# Varying a nanobody against phage regulatory protein CII

The target was phage regulatory protein CII (CP76) from Betaproteobacteria, possibly a single domain of it. The site lay mainly along its N-terminal helix and adjoining loops, where small hydrophobic patches sat among charged side chains.

Target sequence: MYQDQFEAIALAIADSGKPFKLVAAHVFPDMKPASAYARLKACCSAAGDQRLSLGHLLMLMQFCERYDPLYFLCDELGLRRPRKREPDDEHEDEAVKLVEVINQAADTMNRAVRAMEQLKVRGGIRAVA

Starting nanobody (VHH), numbered sequentially rather than by an antibody scheme: EVQLVESGGGLVQPGGSLRLSCAASGFADDDASMSWVRQAPGKGLEWIGRIFAEINTYYNPSLESLVTISRDNSKNTLYLQMNSLRAEDTATYYCARRNPGPRGNPPYFRYWGQGTTVTVSS

Predicted complex (target, then binder):
């Protein structure tokens, strides 16, 4: 379990088997190497004001091939950690892929239904509140 | 050939202080995280804290006021400073490291030292 998002990011980098400087250069390709290193280091600290954008975080996880920040979010949100697709999953049935889409759509619909039910339950309350 | 060797254990009086060392060798990547873990007699493993090369140290909240983890500038030696020791701190203390690599799972320590024993007794 991760104590915060900064630990999750730091673990993804440190335990990737890739040098920190290489990860920084990959995430911030437009910056000089020393500046990219300093920026990534600052993004791993709660004390600083530098933060990774969602896009940079995705690049980091893709390059490191680690998903610690995603797992932190799942843990904090009370969600199960997703399974990594196996290499042979590329040969799986189209039906399995459709089930995943259906499950994601059902989750979206359940959230929307709960939101609408909140409004209906407070219909009289909304008129008063 | 990763090797971790703890030292500095021994007998200490309640209320005393002790500094443990962990010498690490065989790591090519000095950016990897390192942890201290302890096991009291007849008990399970208890994670103490984790340190990174360039980033803040993280502690088990129940131990945070009692321990400090630090790293030598040479980055091959890890320290655990323990203060205000109590009988319940009697344990074997290990330094440990996860196996670096993709996927991030399973979250277990692959590399362990032999441990150093701390006994807190009058």
């Amino acid at each position: 379990m991760y104590q915060d998002q900064f630990e999750a990011i730091a673990l993804a980098i440190a335990d990737s088997g890739k040098p920190f400087k290489l990860v920084a250069a990959h995430v911030f390709p437009d910056m000089k190497p020393a500046s990219a290193y300093a920026r990534l280091k600052a993004c791993c600290s709660a004390a600083g004001d530098q933060r990774l954008s969602l896009g940079h975080l995705l690049m980091l996880m893709q390059f490191c091939e680690r998903y610690d920040p995603l797992y932190f979010l799942c843990d904090e949100l009370g969600l199960r950690r997703p399974r990594k697709r196996e290499p042979d999953d590329e040969h799986e049935d189209e039906a399995v892929k459709l089930v995943e889409v259906i499950n994601q759509a059902a989750d979206t619909m359940n959230r929307a239904v709960r939101a609408m039910e909140q409004l209906k339950v407070r219909g009289g309350i909304r008129a008063v509140a | 050939e990763v090797q971790l060797v703890e030292s500095g254990g021994g007998l200490v009086q309640p209320g005393g202080s002790l500094r443990l060392s962990c010498a690490a060798s065989g790591f090519a990547d000095d950016d990897a995280s390192m942890s201290w873990v302890r096991q009291a007699p007849g008990k399970g493993l208890e994670w103490i804290g984790r340190i990174f090369a360039e980033i803040n140290t993280y502690y088990n909240p129940s131990l945070e006021s009692l321990v400090t983890i630090s790293r030598d500038n040479s980055k091959n030696t890890l320290y655990l400073q323990m203060n205000s020791l109590r009988a319940e701190d009697t344990a074997t203390y290990y330094c440990a490291r996860r196996n670096p690599g993709p996927r991030g799972n399973p979250p277990y320590f692959r590399y362990w030292g032999q441990g150093t024993t701390v006994t807190v007794s009058s």

All structures and effects here were computed, and nothing was measured. Each step altered the template, meaning the best design so far, and substitutions were carried forward only where stated.

## CDR2 and CDR3 at opposite ends of the site

Step 1 was Tyr59His + Arg98Ile. The backbone of Tyr59, in CDR2, had hydrogen-bonded to target Gln3. Arg98, in CDR3, had formed a salt bridge with target Asp15, close to the like-charged target Arg66. The pair was predicted to diminish binding greatly, and no reliable complex emerged. Losing the salt bridge was a plausible cause, though the two effects could not be separated.

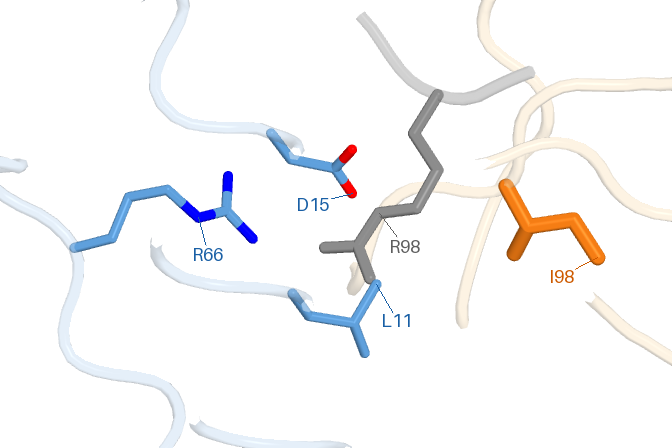
Arg98Ile laid onto the template's pose near target Leu11, Asp15 and Arg66, with the old side chain gray, the new one orange and target residues blue. Only one of the repeated predictions is pictured each time, with dashes for its possible hydrogen bonds; some don't hold up in repeat predictions, and the text doesn't count them.

Step 2, Gly101Thr, changed a CDR3 residue whose backbone hydrogen-bonded to target Arg66 and to the backbone of target Asp15. The modelled interface improved, and this variant became the template. Threonine kept those bonds and added one from its side chain to Arg66. Elsewhere, binder Ile55 traded target Ala10 for Lys41, binder Asn56 bonded to the backbone of target Cys44, binder Pro100 met target Gly17, and binder Pro102 eased away from target Glu65. The gain may have owed as much to this resettling as to the new hydroxyl.

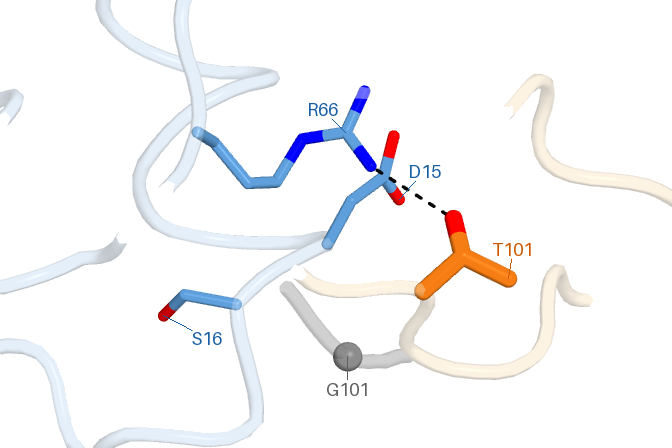
Gly101Thr beside target Asp15, Ser16 and Arg66.

Step 3 combined Tyr59Ile + Asn105Asp, at positions whose backbones bonded to target Gln3 and Arg66, respectively. It was computed to be unfavorable. Both bonds survived, so the contacts did not explain the decline.

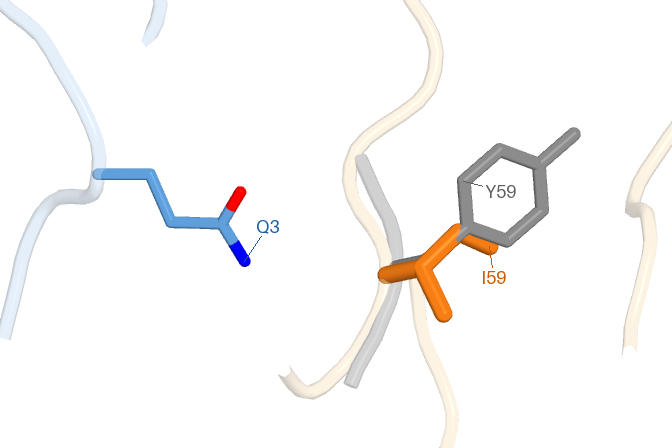
Tyr59Ile beside target Gln3.

## Along the target's N-terminal helix

In step 4, Tyr58Gln replaced a CDR2 tyrosine that lay against target Gln3, Asp4 and Glu7, hydrogen-bonding to Asp4 and the Glu7 backbone. By the model, the variant was far less likely to bind. It could not be placed with confidence. Glutamine can form hydrogen bonds, but probably could not stand in for the broad ring.

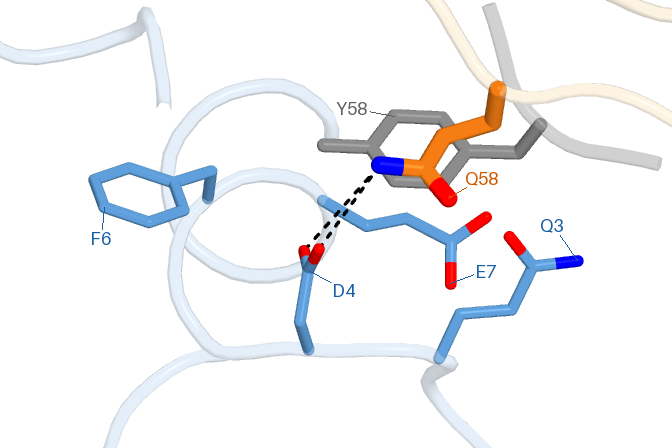
Tyr58Gln with target Gln3, Asp4, Phe6 and Glu7.

Step 5 was Phe52Glu + Pro102Ser. Phe52 had rested on target Glu7, Ala10, Leu11 and Ala14, while Pro102 only grazed target Glu65 and Arg66. The modelled interface deteriorated sharply, leaving no dependable arrangement. A carboxylate facing a mostly hydrophobic patch, near acidic Glu7, seemed the likelier problem, although removing proline could also have loosened CDR3.

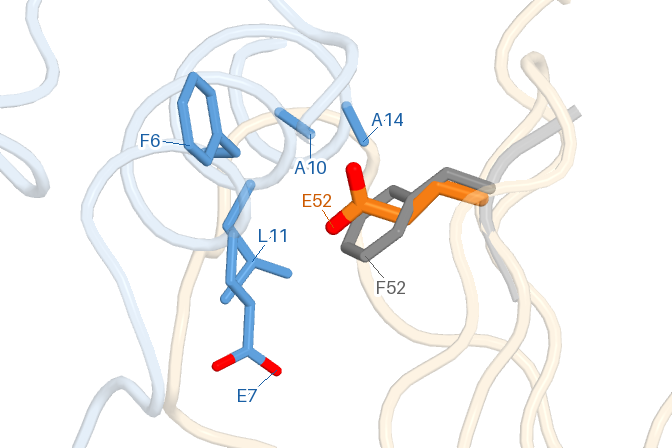
Phe52Glu laid onto the template's pose near target Glu7, Ala10, Leu11 and Ala14.

Step 6 made Arg98Tyr alone, replacing the salt-bridge partner of target Asp15. This was computed to be highly unfavorable. The nanobody found no convincing position, which suggested that a neutral ring, even one bearing a hydroxyl, could not replace the charge pairing.

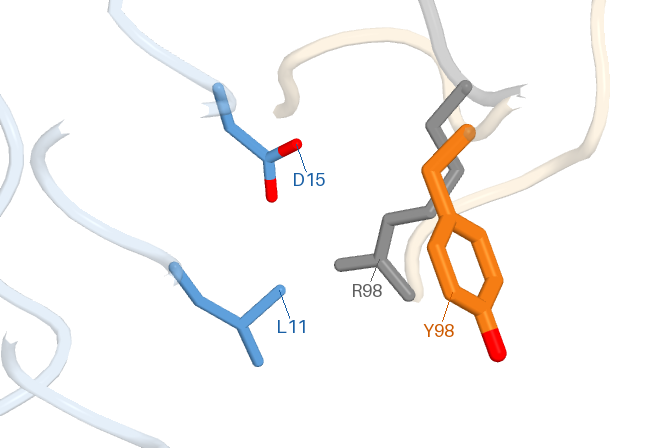
Arg98Tyr laid onto the template's pose near target Leu11 and Asp15.

Step 7, Tyr58Gln + Arg103Pro, changed the tyrosine covering target Gln3, Asp4 and Glu7, and an arginine near target Lys84 that bonded backbone to backbone with target Glu65. Binding was predicted to diminish steeply, and the new contacts could not be trusted. Tyr58Gln alone had done similar damage, so any effect of the proline was hidden.

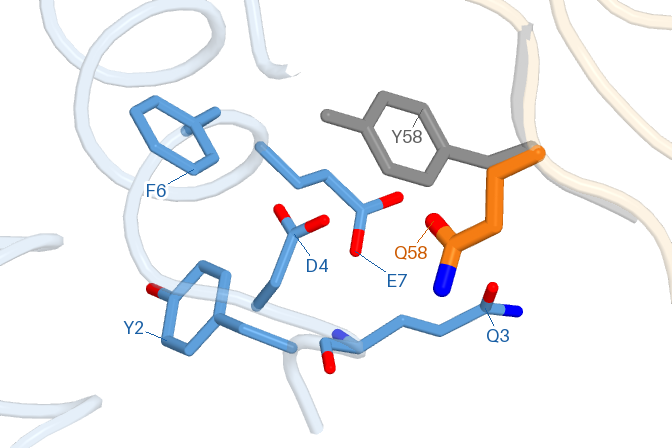
Tyr58Gln laid onto the template's pose near target Gln3, Asp4 and Glu7.

Step 8, Tyr58Lys, put a positive charge where the ring had met target Asp4 and Glu7. The model made this variant much less likely to bind and gave it no clear placement. As with glutamine, the flat packing surface apparently mattered, and complementary charge did not compensate.

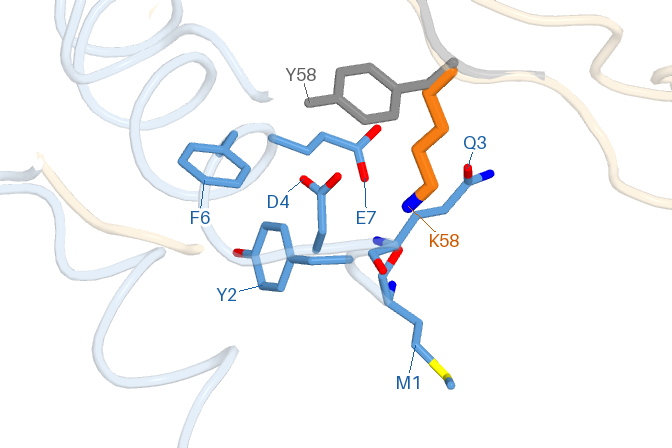
Tyr58Lys laid onto the template's pose near target Gln3, Asp4 and Glu7.

In step 9, Tyr59Glu changed the neighboring residue, whose backbone bonded to target Gln3. The modelled interface deteriorated. That bond remained, but binder Asp31 lost its hydrogen bond to the backbone of target Phe20. Tyrosine may have supported the nanobody's shape or seating indirectly, which would also fit the variants carrying histidine or isoleucine here.

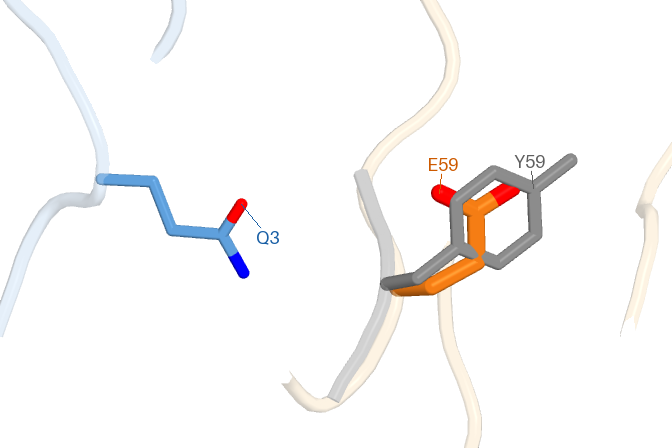
Tyr59Glu beside target Gln3.

## CDR3 and the target's charged residues

Step 10 was Arg98Phe + Arg103Tyr. The first arginine had paired with target Asp15, and the second had shared a backbone hydrogen bond with target Glu65. The combination was computed to be strongly unfavorable and yielded no credible complex. This matched the other Arg98 replacements, leaving the role of Tyr103 unresolved.

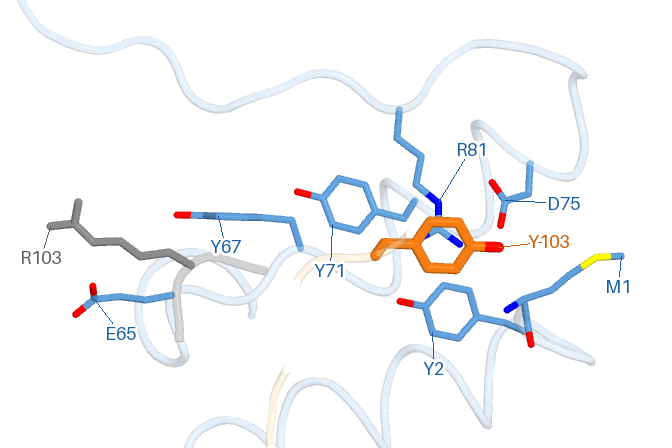
Arg103Tyr laid onto the template's pose near target Glu65, Tyr67 and Tyr71.

Step 11, Arg98Tyr + Gly104Trp, altered the partner of target Asp15 and a glycine that brushed target Glu65, Arg66, Tyr67 and Tyr71. It was predicted to diminish binding severely, and the bound arrangement became uncertain. Tryptophan's large surface evidently did not make up for Arg98Tyr, though its own effect remained unknown.

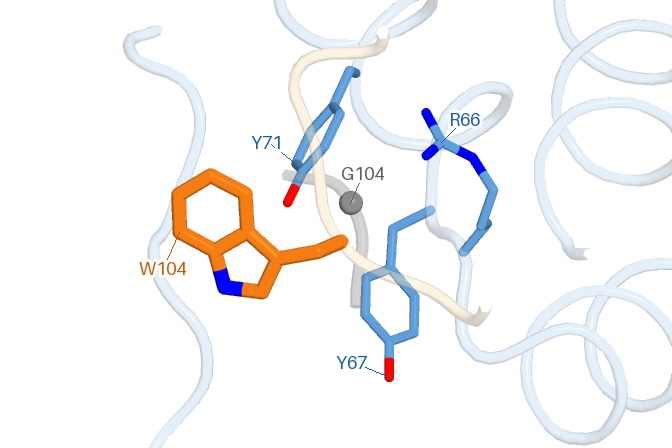
Gly104Trp laid onto the template's pose near target Arg66, Tyr67 and Tyr71.

In step 12, Thr101Asp replaced the threonine that bonded to target Asp15 and Arg66. Predicted binding was essentially unchanged, and the template kept threonine. Aspartate preserved the backbone bonds but lost the side-chain bond to Arg66 without forming a salt bridge, while binder Pro100 settled against target Asp15. The threonine's side-chain bond therefore seemed dispensable.

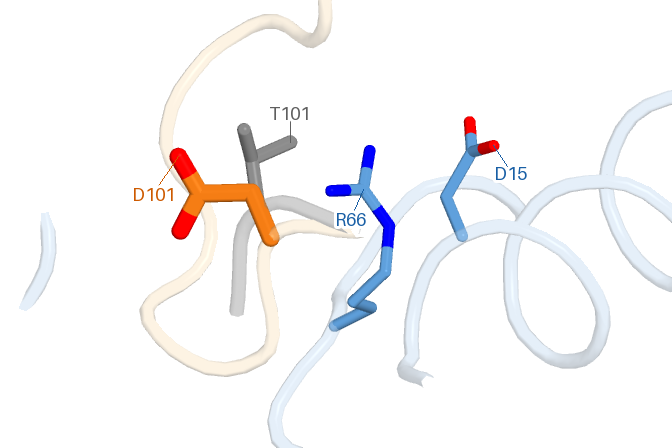
Thr101Asp beside target Asp15 and Arg66.

## Around target Ala14 and Lys41

Step 13 was Phe52Ile + Ile55Gly. Phe52 had covered target Glu7, Ala10, Leu11 and Ala14, and Ile55 had leaned on target Lys41 and Cys44. By the model, the variant was less likely to bind. The nanobody shifted, with Ile52 reaching only target Ala10 and Gly55 making no lasting contact. Poorer coverage of the helix was a reasonable explanation, but neither substitution was tested alone.

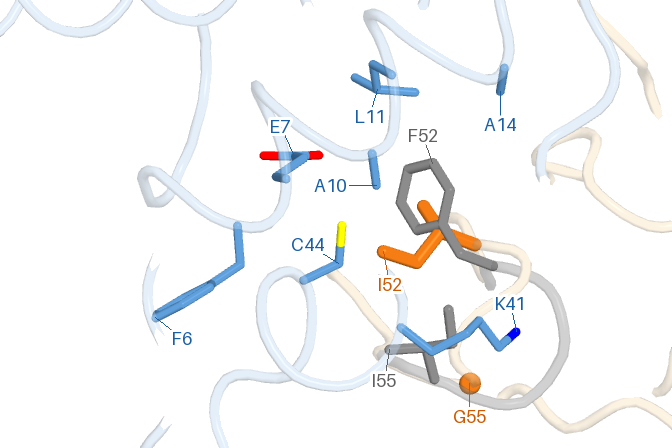
Phe52Ile + Ile55Gly with target Ala10, Leu11, Ala14, Lys41 and Cys44.

Step 14, Ser33Arg, enlarged a CDR1 residue in faint contact with target Leu11 and Ala14. The modelled interface deteriorated greatly, and no well-defined complex remained. There was probably too little room for a long, charged side chain against this hydrophobic surface.

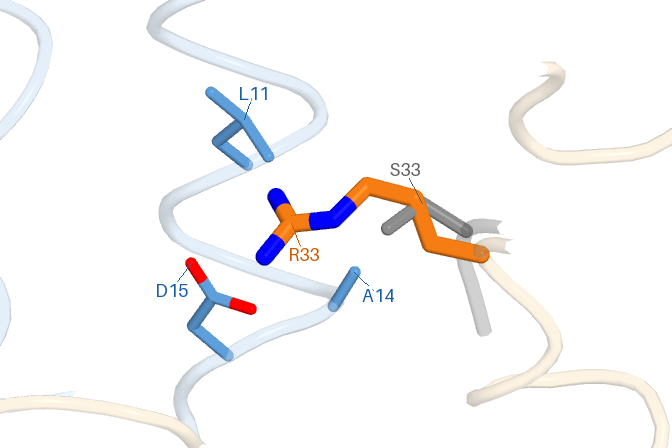
Ser33Arg laid onto the template's pose near target Leu11, Ala14 and Asp15.

Step 15, Ala53Val, enlarged a CDR2 residue that just reached target Lys41. It was predicted to boost binding and joined the template. The Val53 backbone hydrogen-bonded to Lys41, while binder Asn56 lost its bond to target Cys44. Because the new bond came from the backbone, the branched side chain may have acted by adjusting the loop.

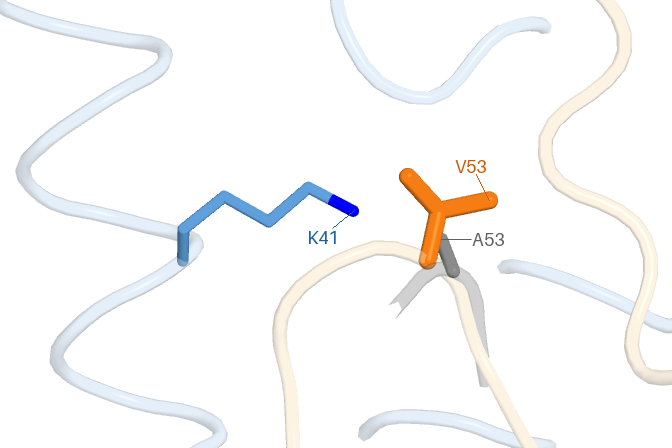
Ala53Val beside target Lys41.

Step 16 combined Ile55Gly + Thr101Gly. Ile55 had rested against target Lys41 and Cys44, and Thr101 had bonded to target Asp15 and Arg66. The pair was computed to be favorable and was kept. Gly55 made no stable contact, and Gly101 retained only the backbone bonds. Binder Val53 exchanged its bond to target Lys41 for packing against target Phe20, binder Asn56 regained the backbone of target Cys44, and binder Pro100 lay against target Asp15. Added flexibility may have let neighboring residues fit better, but neither substitution could be credited alone.

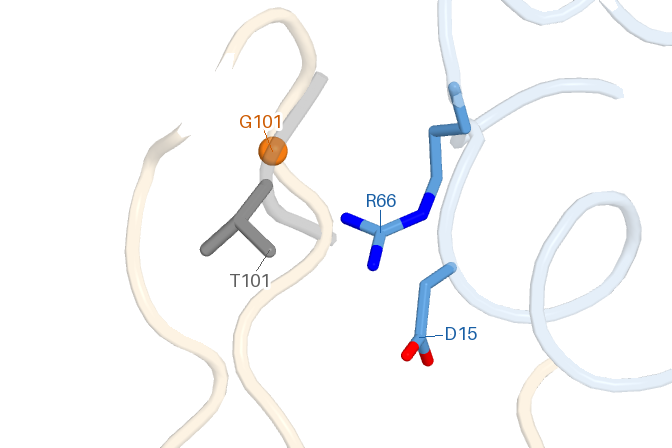
Thr101Gly beside target Asp15 and Arg66.

## The whole interface

The best design came from step 16: EVQLVESGGGLVQPGGSLRLSCAASGFADDDASMSWVRQAPGKGLEWIGRIFVEGNTYYNPSLESLVTISRDNSKNTLYLQMNSLRAEDTATYYCARRNPGPRGNPPYFRYWGQGTTVTVSS

With position 101 back to glycine, it differed from the start only by Ala53Val + Ile55Gly. By the model, it was far more likely to bind than the starting nanobody, although confidence in its interface was moderate.

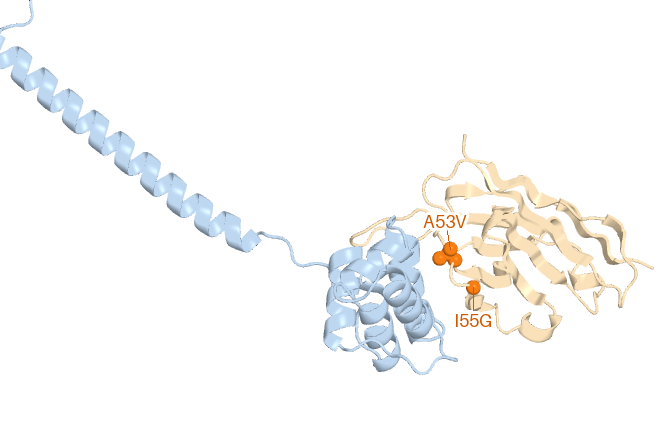
The final complex, with the target pale blue, the binder pale orange and the side chains that differ from the start as orange spheres.

The predictions favored a binder that covered the target's N-terminal helix with aromatic rings and paired with its acidic residues. Binder Tyr58 lay over target Gln3, Asp4 and Glu7, and binder Arg98 paired with target Asp15, both supported by single substitutions. Binder Phe52 appeared to suit target Ala10, Leu11 and Ala14, although that evidence came from paired changes. The salt bridge from binder Arg50 to target Glu7 persisted but was never tested.

Around this core, the predictions favored a binder with tyrosine at 59, a small residue at 33, valine at 53 and, in that setting, glycines at 55 and 101 together. Position 101 made its backbone bonds with every residue tried. The changes to avoid, by the model, were removing the charge at 98, replacing the rings at 58, 59 and probably 52, and crowding the helix with a large charged residue at 33.